# Mutating an antibody Fv against a bacterial CoA-binding domain-containing protein

Target sequence: MDIAKLLTTYKHIAIVGISEKPDRASHAVARYLIHAGYTIYPVNPTLSSVLGLECWPSLSDIPAEKRERIEIVNIFRKPQDVPPVVDEAIAIGAKTIWMQLGITNEAAAEKARKAGLDVVQNRCISVEHMHLVS

Starting design, numbered sequentially along each chain: VH: EVQLVESGGGLVQPGGSLRLSCAASGYNLRLSYLNWVRQAPGKGLEWVGWILAFIDYITYAADFKRRFTFSLDTSKSTAYLQMNSLRAEDTAVYYCAKHPPDSEYKPSDPDVWGQGTLVTVSS VL: DIQMTQSPSSLSASVGDRVTITCSASQDLGKNLNWYQQKPGKAPKVLIYFADRLESGVPSRFSGSGSGTDFTLTISSLQPEDFATYYCQQMDMDRLTFGQGTKVEIK

This is the structural model for those sequences.
């Protein structure tokens, strides 16, 4: 599925590794996606809230009613930390793994593809959305 | 053809201010990361920070956070680096550099650089 | 912050020599490492991206290898126009980092 199709089909996005600091990409991207009309599920074990939203320690800790809706798992974690997030994304039934700009992990990507997920690596979801609506 | 042209460098005294310009052509300045990178004489490359204007995302390297400010004038297709409280160690050639706009096969990296503009901070 | 250490800091070699430059990172980068060439008085230009992919228009004597924390740039047969300083560079989500550079001088 191409990127334009992913972004128009799906509306529920988990942001794993979101920061409360406004000068971090994960914060700015989340802010953009909220204004673009996506439903955002923040994930960071060190935060209880961010951008006025409840924040959960992991994908698995999101209440079942909410986590079953998650379609895109947008990852702001170091490359070596991506595999556990991909494992959780598969387990909760997500449709897409999206590794942000500067983040790649080909082993994790292949695992996600074998499980039937779409994979995007090394791209900013906000930039791709911006090109879609521009 | 994508081009970046820096200007506004010159001689300034310590404690002074200077505004550099980066005139962009051939792409939409708001839709790519734009970096500022500097190089002191005889030294290596040092990242100053970047801006992705479309989503209001700006990050500065720690040493520059309080003294340097990035901005854009989209009507002129020009980015600015405002430098305040300049010190002798800020003497460098300053480059602007952009990332590829949207490449599925390329990792993000600055691929187009300007020629640089020299800032000299000296009493 | 990620530390990037290049080795050597400078070298002299003859035309035709094989030249090898290394870059060590303080954290696992996967393959997210680029190599730049900067000639005197010029802006840097990218040679290699994603550790081992050659940028368009770059001569095939340049190659890159490595992943994780250790990366290598190789010039298989040094040419007079290869006199330059070479930098490794990485990007994470929120910053860019350059290595300190390796100056290559032609004998």
């Amino acid at each position: 599925m191409d990127i334009a199709k992913l972004l128009t089909t799906y509306k529920h996005i988990a942001i794993v590794g979101i920061s409360e600091k406004p000068d971090r990409a994960s914060h700015a991207v989340a802010r953009y996606l909220i204004h673009a009309g996506y439903t955002i599920y923040p994930v960071n074990p060190t935060l209880s809230s961010v951008l006025g939203l409840e924040c959960w320690p992991s994908l698995s800790d999101i209440p079942a009613e909410k986590r079953e809706r998650i379609e895109i798992v947008n990852i702001f974690r170091k490359p070596q930390d991506v595999p556990p997030v991909v494992d959780e994304a598969i387990a909760i039934g997500a449709k897409t793994i999206w590794m942000q700009l500067g983040i790649t992990n080909e082993a994790a990507a292949e695992k996600a593809r074998k499980a039937g997920l779409d994979v995007v690596q090394n791209r900013c979801i906000s930039v791709e959305h911006m090109h879609l609506v521009s | 053809e994508v081009q970046l042209v820096e200007s506004g460098g010159g001689l300034v005294q310590p404690g002074g201010s200077l505004r550099l310009s980066c005139a962009a052509s051939g792409y939409n300045l708001r839709l790519s990361y734009l970096n500022w990178v500097r190089q002191a004489p005889g030294k290596g490359l040092e990242w100053v920070g970047w801006i992705l204007a479309f989503i209001d995302y700006i990050t500065y390297a720690a040493d520059f956070k309080r003294r340097f400010t990035f901005s854009l004038d989209t009507s002129k297709s020009t980015a600015y680096l405002q430098m305040n409280s300049l010190r002798a160690e800020d003497t460098a050639v300053y480059y602007c550099a952009k990332h590829p706009p949207d490449s599925e096969y390329k990792p993000s990296d600055p691929d187009v650089w300007g020629q640089g503009t020299l800032v000299t901070v000296s009493s | 912050d990620i530390q990037m250490t290049q080795s050597p800091s400078s070298l002299s070699a003859s035309v035709g020599d094989r030249v090898t430059i290394t870059c060590s990172a303080s954290q696992d980068l996967g393959k997210n490492l680029n190599w730049y060439q900067q000639k005197p008085g010029k802006a840097p230009k990218v040679l290699i991206y994603f550790a081992d992919r050659l940028e368009s228009g770059v001569p095939s004597r340049f190659s890159g290898s490595g992943s994780g924390t250790d990366f290598t740039l190789t010039i298989s047969s040094l040419q007079p126009e290869d006199f330059a300083t070479y930098y490794c560079q990485q990007m994470d989500m929120d910053r860019l980092t350059f290595g300190q550079g390796t100056k290559v001088e032609i004998k």

All structures and outcomes here come from computed predictions of the interface, and none from measurement.

1. VH Y33H, in CDR-H1, is predicted to impair binding severely. The tyrosine packs against target L101, whereas the histidine candidate cannot be placed on the target with confidence. The more polar imidazole may be a poor partner for an aliphatic side chain. The starting design remains the working design.

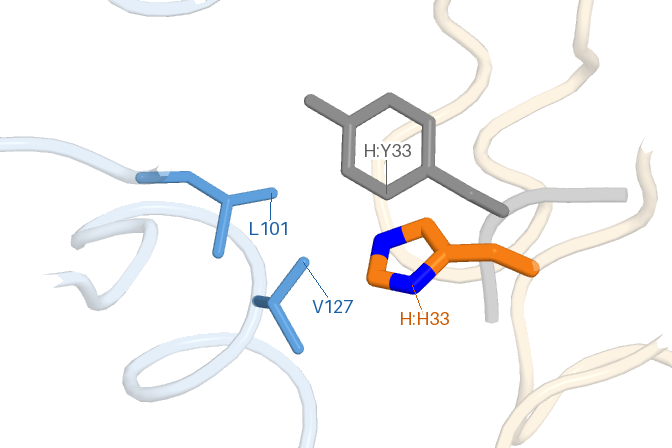
VH Y33H near target L101 and V127, with the candidate laid onto the earlier pose and the old side chain gray, the new one orange and target residues blue. These views use one predicted model apiece and draw its polar contacts as dashes; some don't hold up in repeat predictions, and the text doesn't count them.

2. VH I55W, in CDR-H2, greatly underperforms in silico and is discarded. The isoleucine lies against target A28, Y32 and S126, all in helices, and its backbone hydrogen-bonds to target R31. Tryptophan yields no reliable pose. It preserves hydrophobicity, so the likely difficulty is fitting a broad, rigid indole where a compact branched side chain sits.

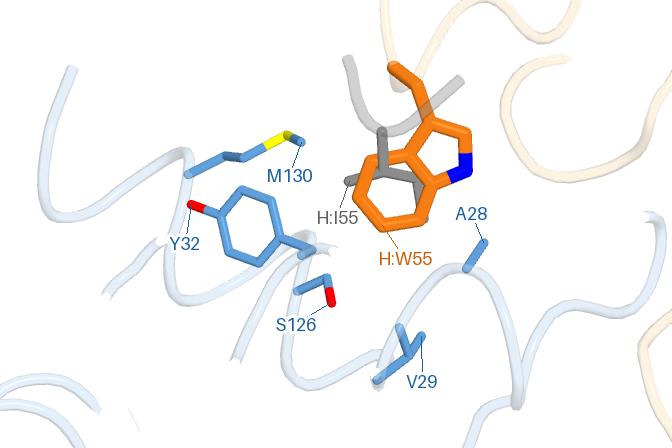
VH I55W among target A28, V29, Y32, S126 and M130.

3. VH L31Y/Y57W, in CDR-H1 and CDR-H2, is a far poorer predicted binder and is not kept. Before mutation, L31 rests on target M130, and Y57 covers target D23, R24, A25 and A28. Afterward the binding mode is uncertain. Both side chains grow, which could crowd the interface, but the pair does not reveal which is responsible.

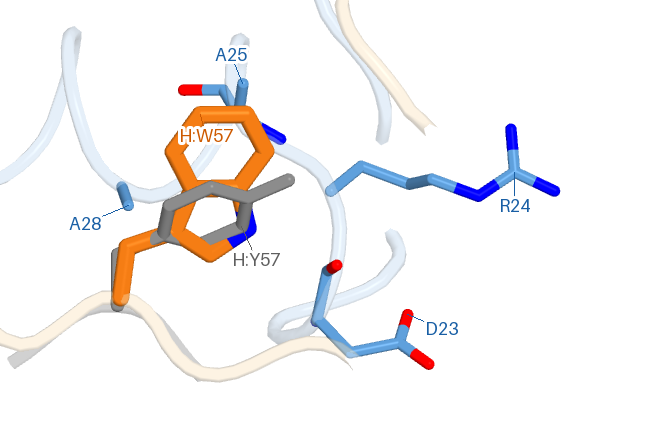
VH Y57W beside target D23, R24, A25 and A28, with the candidate laid onto the earlier pose.

4. VH Y105S, in CDR-H3, is predicted to improve binding and becomes the working design. The tyrosine has no consistent contact with the target, and the serine only grazes target R123, so the contacts do not explain the gain. Removing an unused ring might help the loop settle.

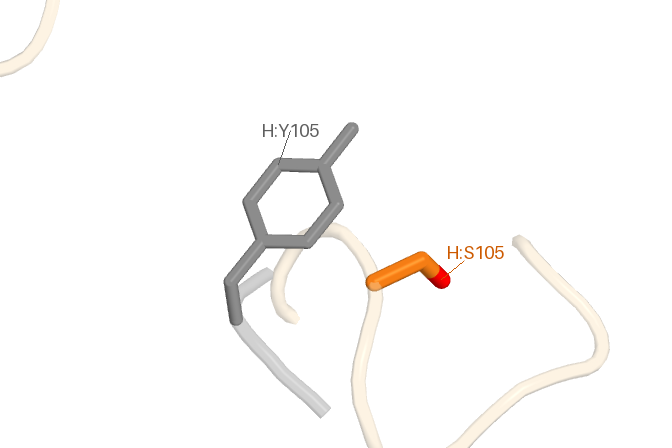
VH Y105S, with the earlier design laid onto the candidate's pose and no target residue near enough to draw.

5. VL M91Q, in CDR-L3, is inferior by the score, and methionine stays. Methionine packs against target L101, while glutamine makes only glancing contact with target L101 and G102. Elsewhere, VH D102 gains packing on target V127. Exchanging a thioether for a polar amide of similar length plausibly gives up a hydrophobic contact that matters in this particular background.

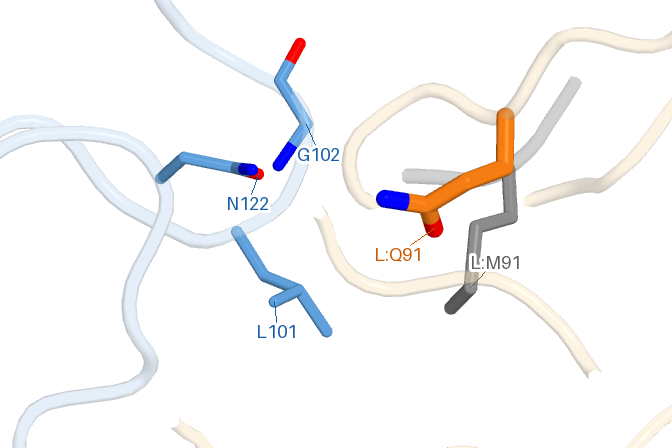
VL M91Q near target L101, G102 and N122.

6. VH S103T/VL N32R, in CDR-H3 and CDR-L1, is predicted to diminish binding sharply and is rejected. VH S103 has no regular contact, and threonine just reaches target R123. The arginine at VL 32 keeps the asparagine's hydrogen bond to the backbone of target G102 and packs on that residue. However, the pose shifts, and the backbone of VH D56 loses its hydrogen bond to target R31. Accommodating the long arginine may displace the Fv, although the threonine could also contribute.

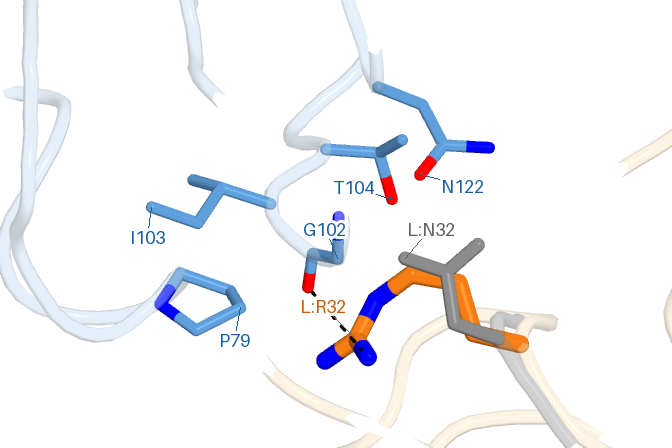
VL N32R beside target P79, G102, I103, T104 and N122.

7. VH L31I/F54N, in CDR-H1 and CDR-H2, underperforms badly in silico and is dropped. Both original residues pack on target M130, and F54 also meets target Y32. The candidate has no dependable pose. Replacing a phenyl ring with a small amide on this hydrophobic patch is the more drastic chemical change, but isoleucine's different branching cannot be excluded as a cause.

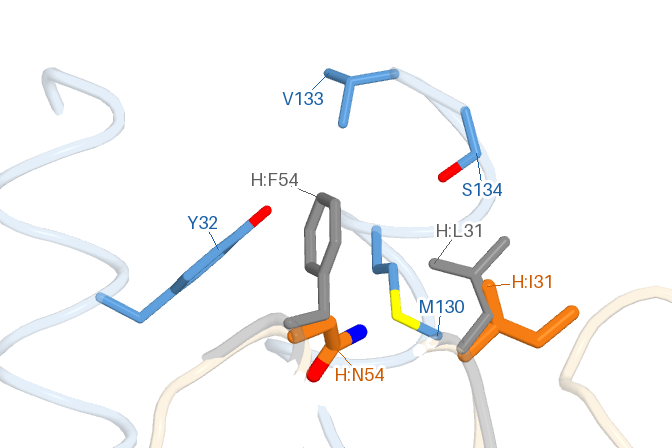
VH L31I/F54N near target Y32, M130, V133 and S134, with the candidate laid onto the earlier pose.

8. VL M93P, in CDR-L3, is a better predicted binder and is carried forward. In the working design, methionine reaches target A25, F76, L101 and C124. Proline packs on target F76 and I103, and VH D102 gains contact with target V127. The ring probably offers enough nonpolar surface for these hydrophobic loop residues while restraining CDR-L3, which could outweigh the loss of reach.

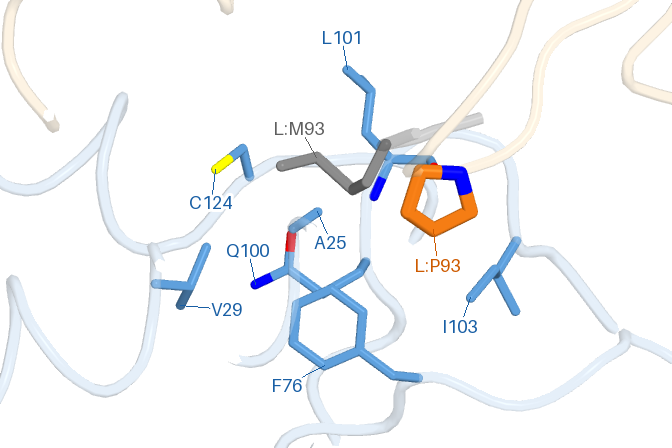
VL M93P amid target A25, V29, F76, Q100, L101, I103 and C124.

9. VL K31L/N32V, in CDR-L1, is predicted to boost binding, and both mutations join the working design. Lysine only brushes target T104, whereas the leucine residue hydrogen-bonds to it through its own backbone. Valine retains the packing on target G102 but gives up asparagine's hydrogen bond. In CDR-H3, VH P107 replaces VH S108 as a contact for target L101. The pair may let CDR-L1 sit more snugly along the target loop, though neither mutation can be credited alone.

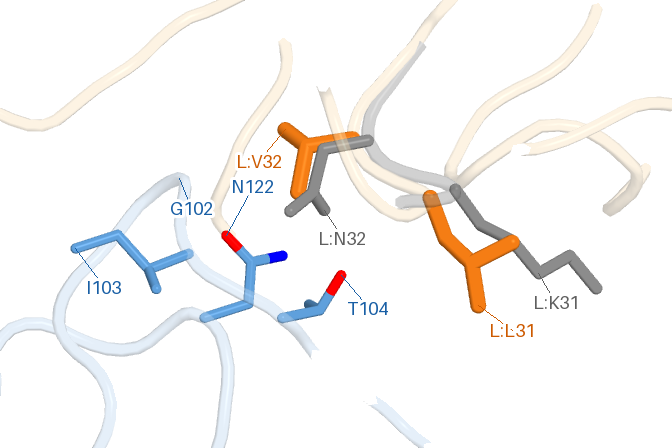
VL K31L/N32V alongside target G102, I103, T104 and N122.

10. With VL G30L, also in CDR-L1, the candidate is markedly inferior by the score, so glycine stays. Glycine scarcely meets target P79 and T104, while leucine packs on target P79 and N105. The new packing comes with a shifted pose and loss of the hydrogen bond between the VH D56 backbone and target R31. Added bulk here seems to lever the Fv out of position, or the loop may need glycine's backbone freedom.

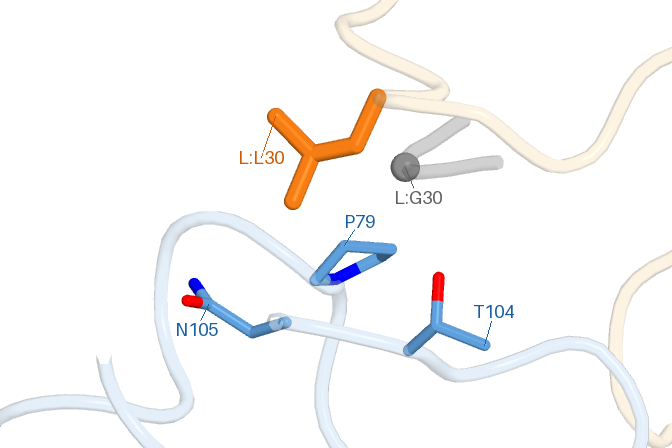
VL G30L near target P79, T104 and N105.

11. VH L31K/P101Y, in CDR-H1 and CDR-H3, outperforms the working design in silico and replaces it. Lysine packs on target M130 as leucine does, presumably through its methylene groups. Proline makes only marginal contact with target H131, but tyrosine packs on target R123, V127 and E128 and hydrogen-bonds to that glutamate. VH P107 loses its contact with target L101. A ring tipped with a hydroxyl suits this partly nonpolar, partly charged surface and is the likelier source of the gain, although it is not tested alone.

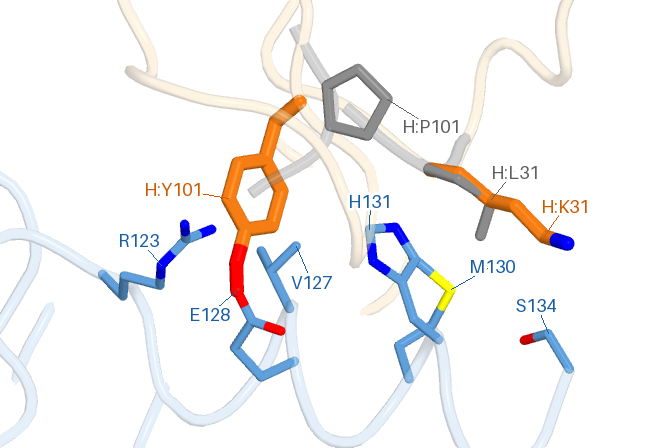
VH L31K/P101Y with target R123, V127, E128, M130, H131 and S134.

12. VL M91Q, now in the updated working design, leaves predicted binding essentially unchanged and is not adopted. Firm packing on target L101 again gives way to light contact with target L101 and G102, and framework residue VH K65 loses its salt bridge to target D23. The contrast with candidate 5 suggests that methionine's value depends on the rest of the interface, which may now compensate for its loss.

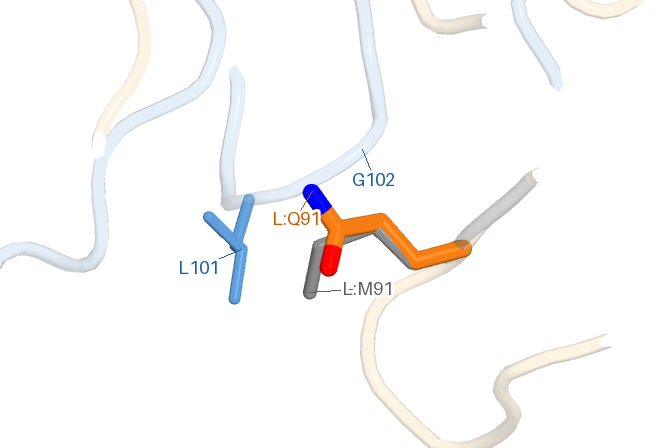
VL M91Q beside target L101 and G102.

13. VH S108T/VL D94L, in CDR-H3 and CDR-L3, is predicted to impair binding greatly and is discarded. VH S108 has no lasting contact at this stage. VL D94 packs on target R24 and A25, forms a salt bridge with the arginine and hydrogen-bonds to the alanine's backbone. No trustworthy pose emerges for the candidate. Leucine's side chain can make neither polar interaction, which is a plausible cause, though the accompanying threonine prevents a firm assignment.

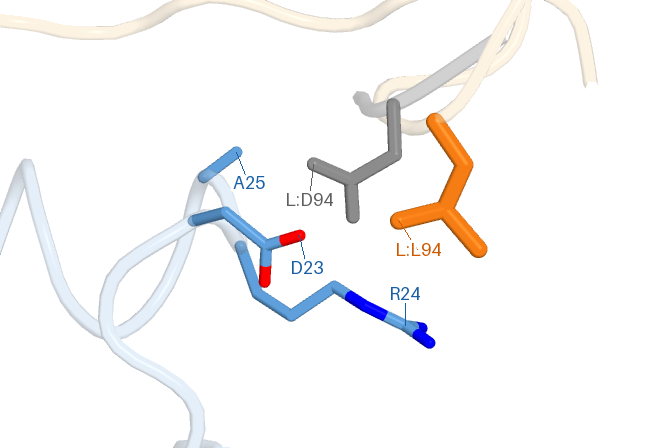
VL D94L near target D23, R24 and A25.

14. VH Y57E/VL V32Q, in CDR-H2 and CDR-L1, is a much poorer predicted binder and is set aside. Glutamate keeps the tyrosine's contacts with target A25 and A28 but loses those with target D23 and R24. Glutamine, like valine, packs on target G102. The pose moves, and VL D94 no longer packs on target A25. Losing the ring and bringing negative charge near target D23 may both be costly, as may the longer side chain at VL 32.

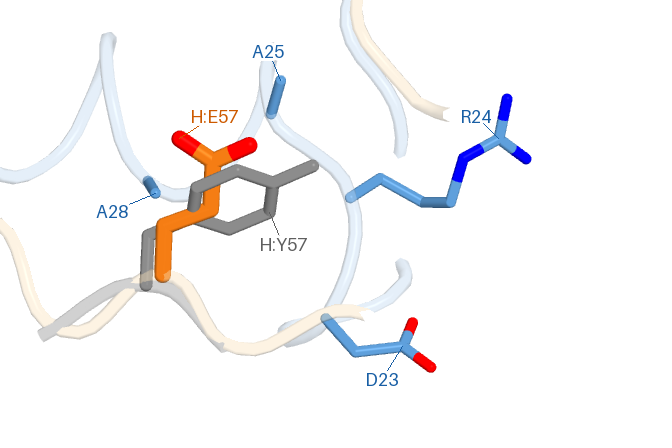
VH Y57E beside target D23, R24, A25 and A28.

15. VH Y33L, in CDR-H1, performs about equally in silico, and the working design keeps tyrosine. Leucine makes only slight contact with target L101, where tyrosine packs against it. Neither the ring nor its hydroxyl therefore appears essential here. Together with candidate 1, this suggests that hydrophobic character matters more than aromaticity, although the backgrounds differ.

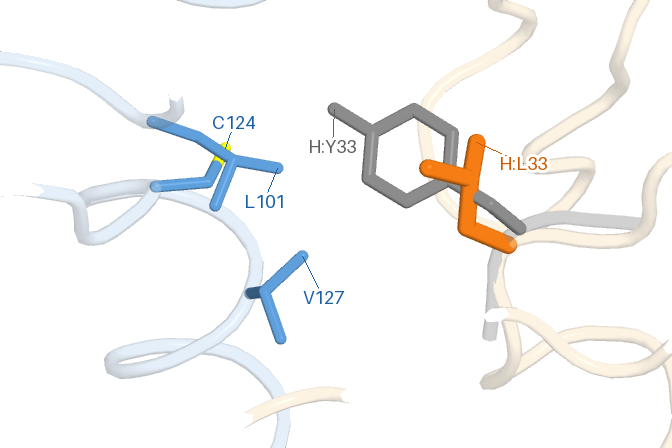
VH Y33L near target L101, C124 and V127.

16. VH I55Q/VL V32H, in CDR-H2 and CDR-L1, is far inferior by the score and is not retained. Isoleucine packs on target A28, Y32 and S126, and valine on target G102, but the candidate cannot be positioned reliably. Each mutation puts a larger, polar side chain in place of a compact hydrophobic one, so either could spoil the fit.

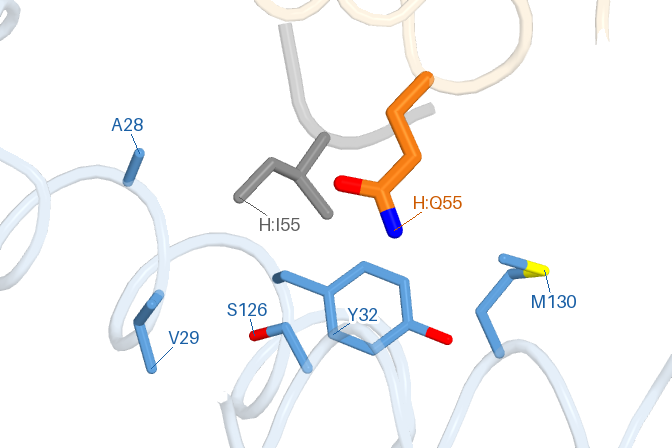
VH I55Q among target A28, V29, Y32, S126 and M130, with the candidate laid onto the earlier pose.

17. VH S103Q, in CDR-H3, has no appreciable effect on predicted binding, and serine is retained. Serine skims target R123, whereas glutamine has no persistent contact. Neighboring VH D102 gains a salt bridge to target R123 without any overall benefit. VH 103 appears to be peripheral to the interface.

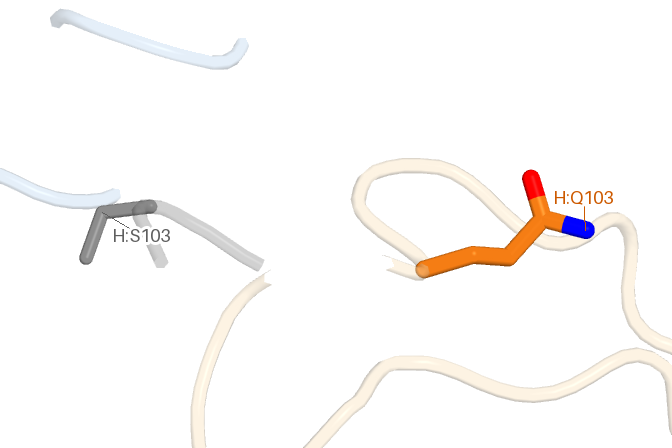
VH S103Q, with the earlier design laid onto the candidate's pose and no target residue near enough to draw.

The best design overall is candidate 11, which carries VH L31K/P101Y/Y105S and VL K31L/N32V/M93P. It is a far better predicted binder than the starting design, and its interface is modelled with confidence.

Final design: VH: EVQLVESGGGLVQPGGSLRLSCAASGYNLRKSYLNWVRQAPGKGLEWVGWILAFIDYITYAADFKRRFTFSLDTSKSTAYLQMNSLRAEDTAVYYCAKHPYDSESKPSDPDVWGQGTLVTVSS VL: DIQMTQSPSSLSASVGDRVTITCSASQDLGLVLNWYQQKPGKAPKVLIYFADRLESGVPSRFSGSGSGTDFTLTISSLQPEDFATYYCQQMDPDRLTFGQGTKVEIK

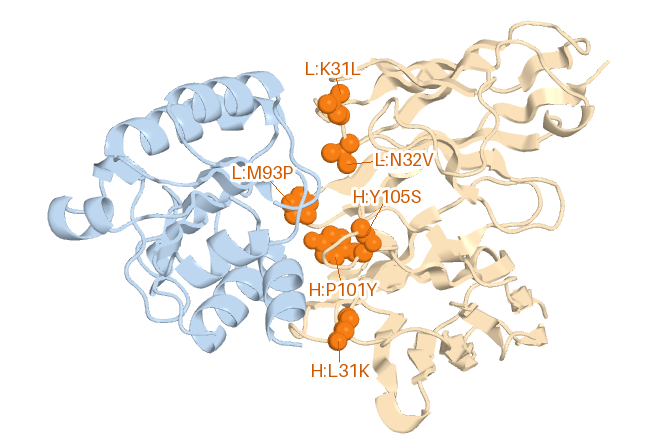
The whole final complex, with the target pale blue, the binder pale orange and the side chains that differ from the start shown as orange spheres.

Against the target's helices, the predictions favor well-fitted hydrophobic and aromatic side chains: isoleucine at VH 55 on target A28, Y32 and S126, phenylalanine at VH 54 on target Y32 and M130, and tyrosine at VH 57 across target D23, R24, A25 and A28. Leucine or lysine at VH 31 can cover target M130. Polar partners complete this side, with tyrosine at VH 101 bonding to target E128, aspartate at VL 94 pairing with target R24, VH K65 meeting target D23, and the VH D56 backbone bonding to target R31.

Along the target loop from L101 to T104, the favored side chains are mostly nonpolar. Tyrosine or leucine serves at VH 33, proline at VL 93 meets target F76 and I103, and VL F50 packs on target T104 and N122. VL L31 and V32 are favored as a pair. Methionine is the safer choice at VL 91, though glutamine is tolerated in the final background. Away from the main contacts, serine is preferred to tyrosine at VH 105.

The clearest things to avoid are histidine at VH 33, tryptophan at VH 55 and leucine at VL 30. Evidence from paired mutations also argues, less firmly, against replacing VH F54, VH Y57 or VL D94, and against large polar side chains at VL 32. The predictions favor added contacts only where the rest of the Fv can hold its position.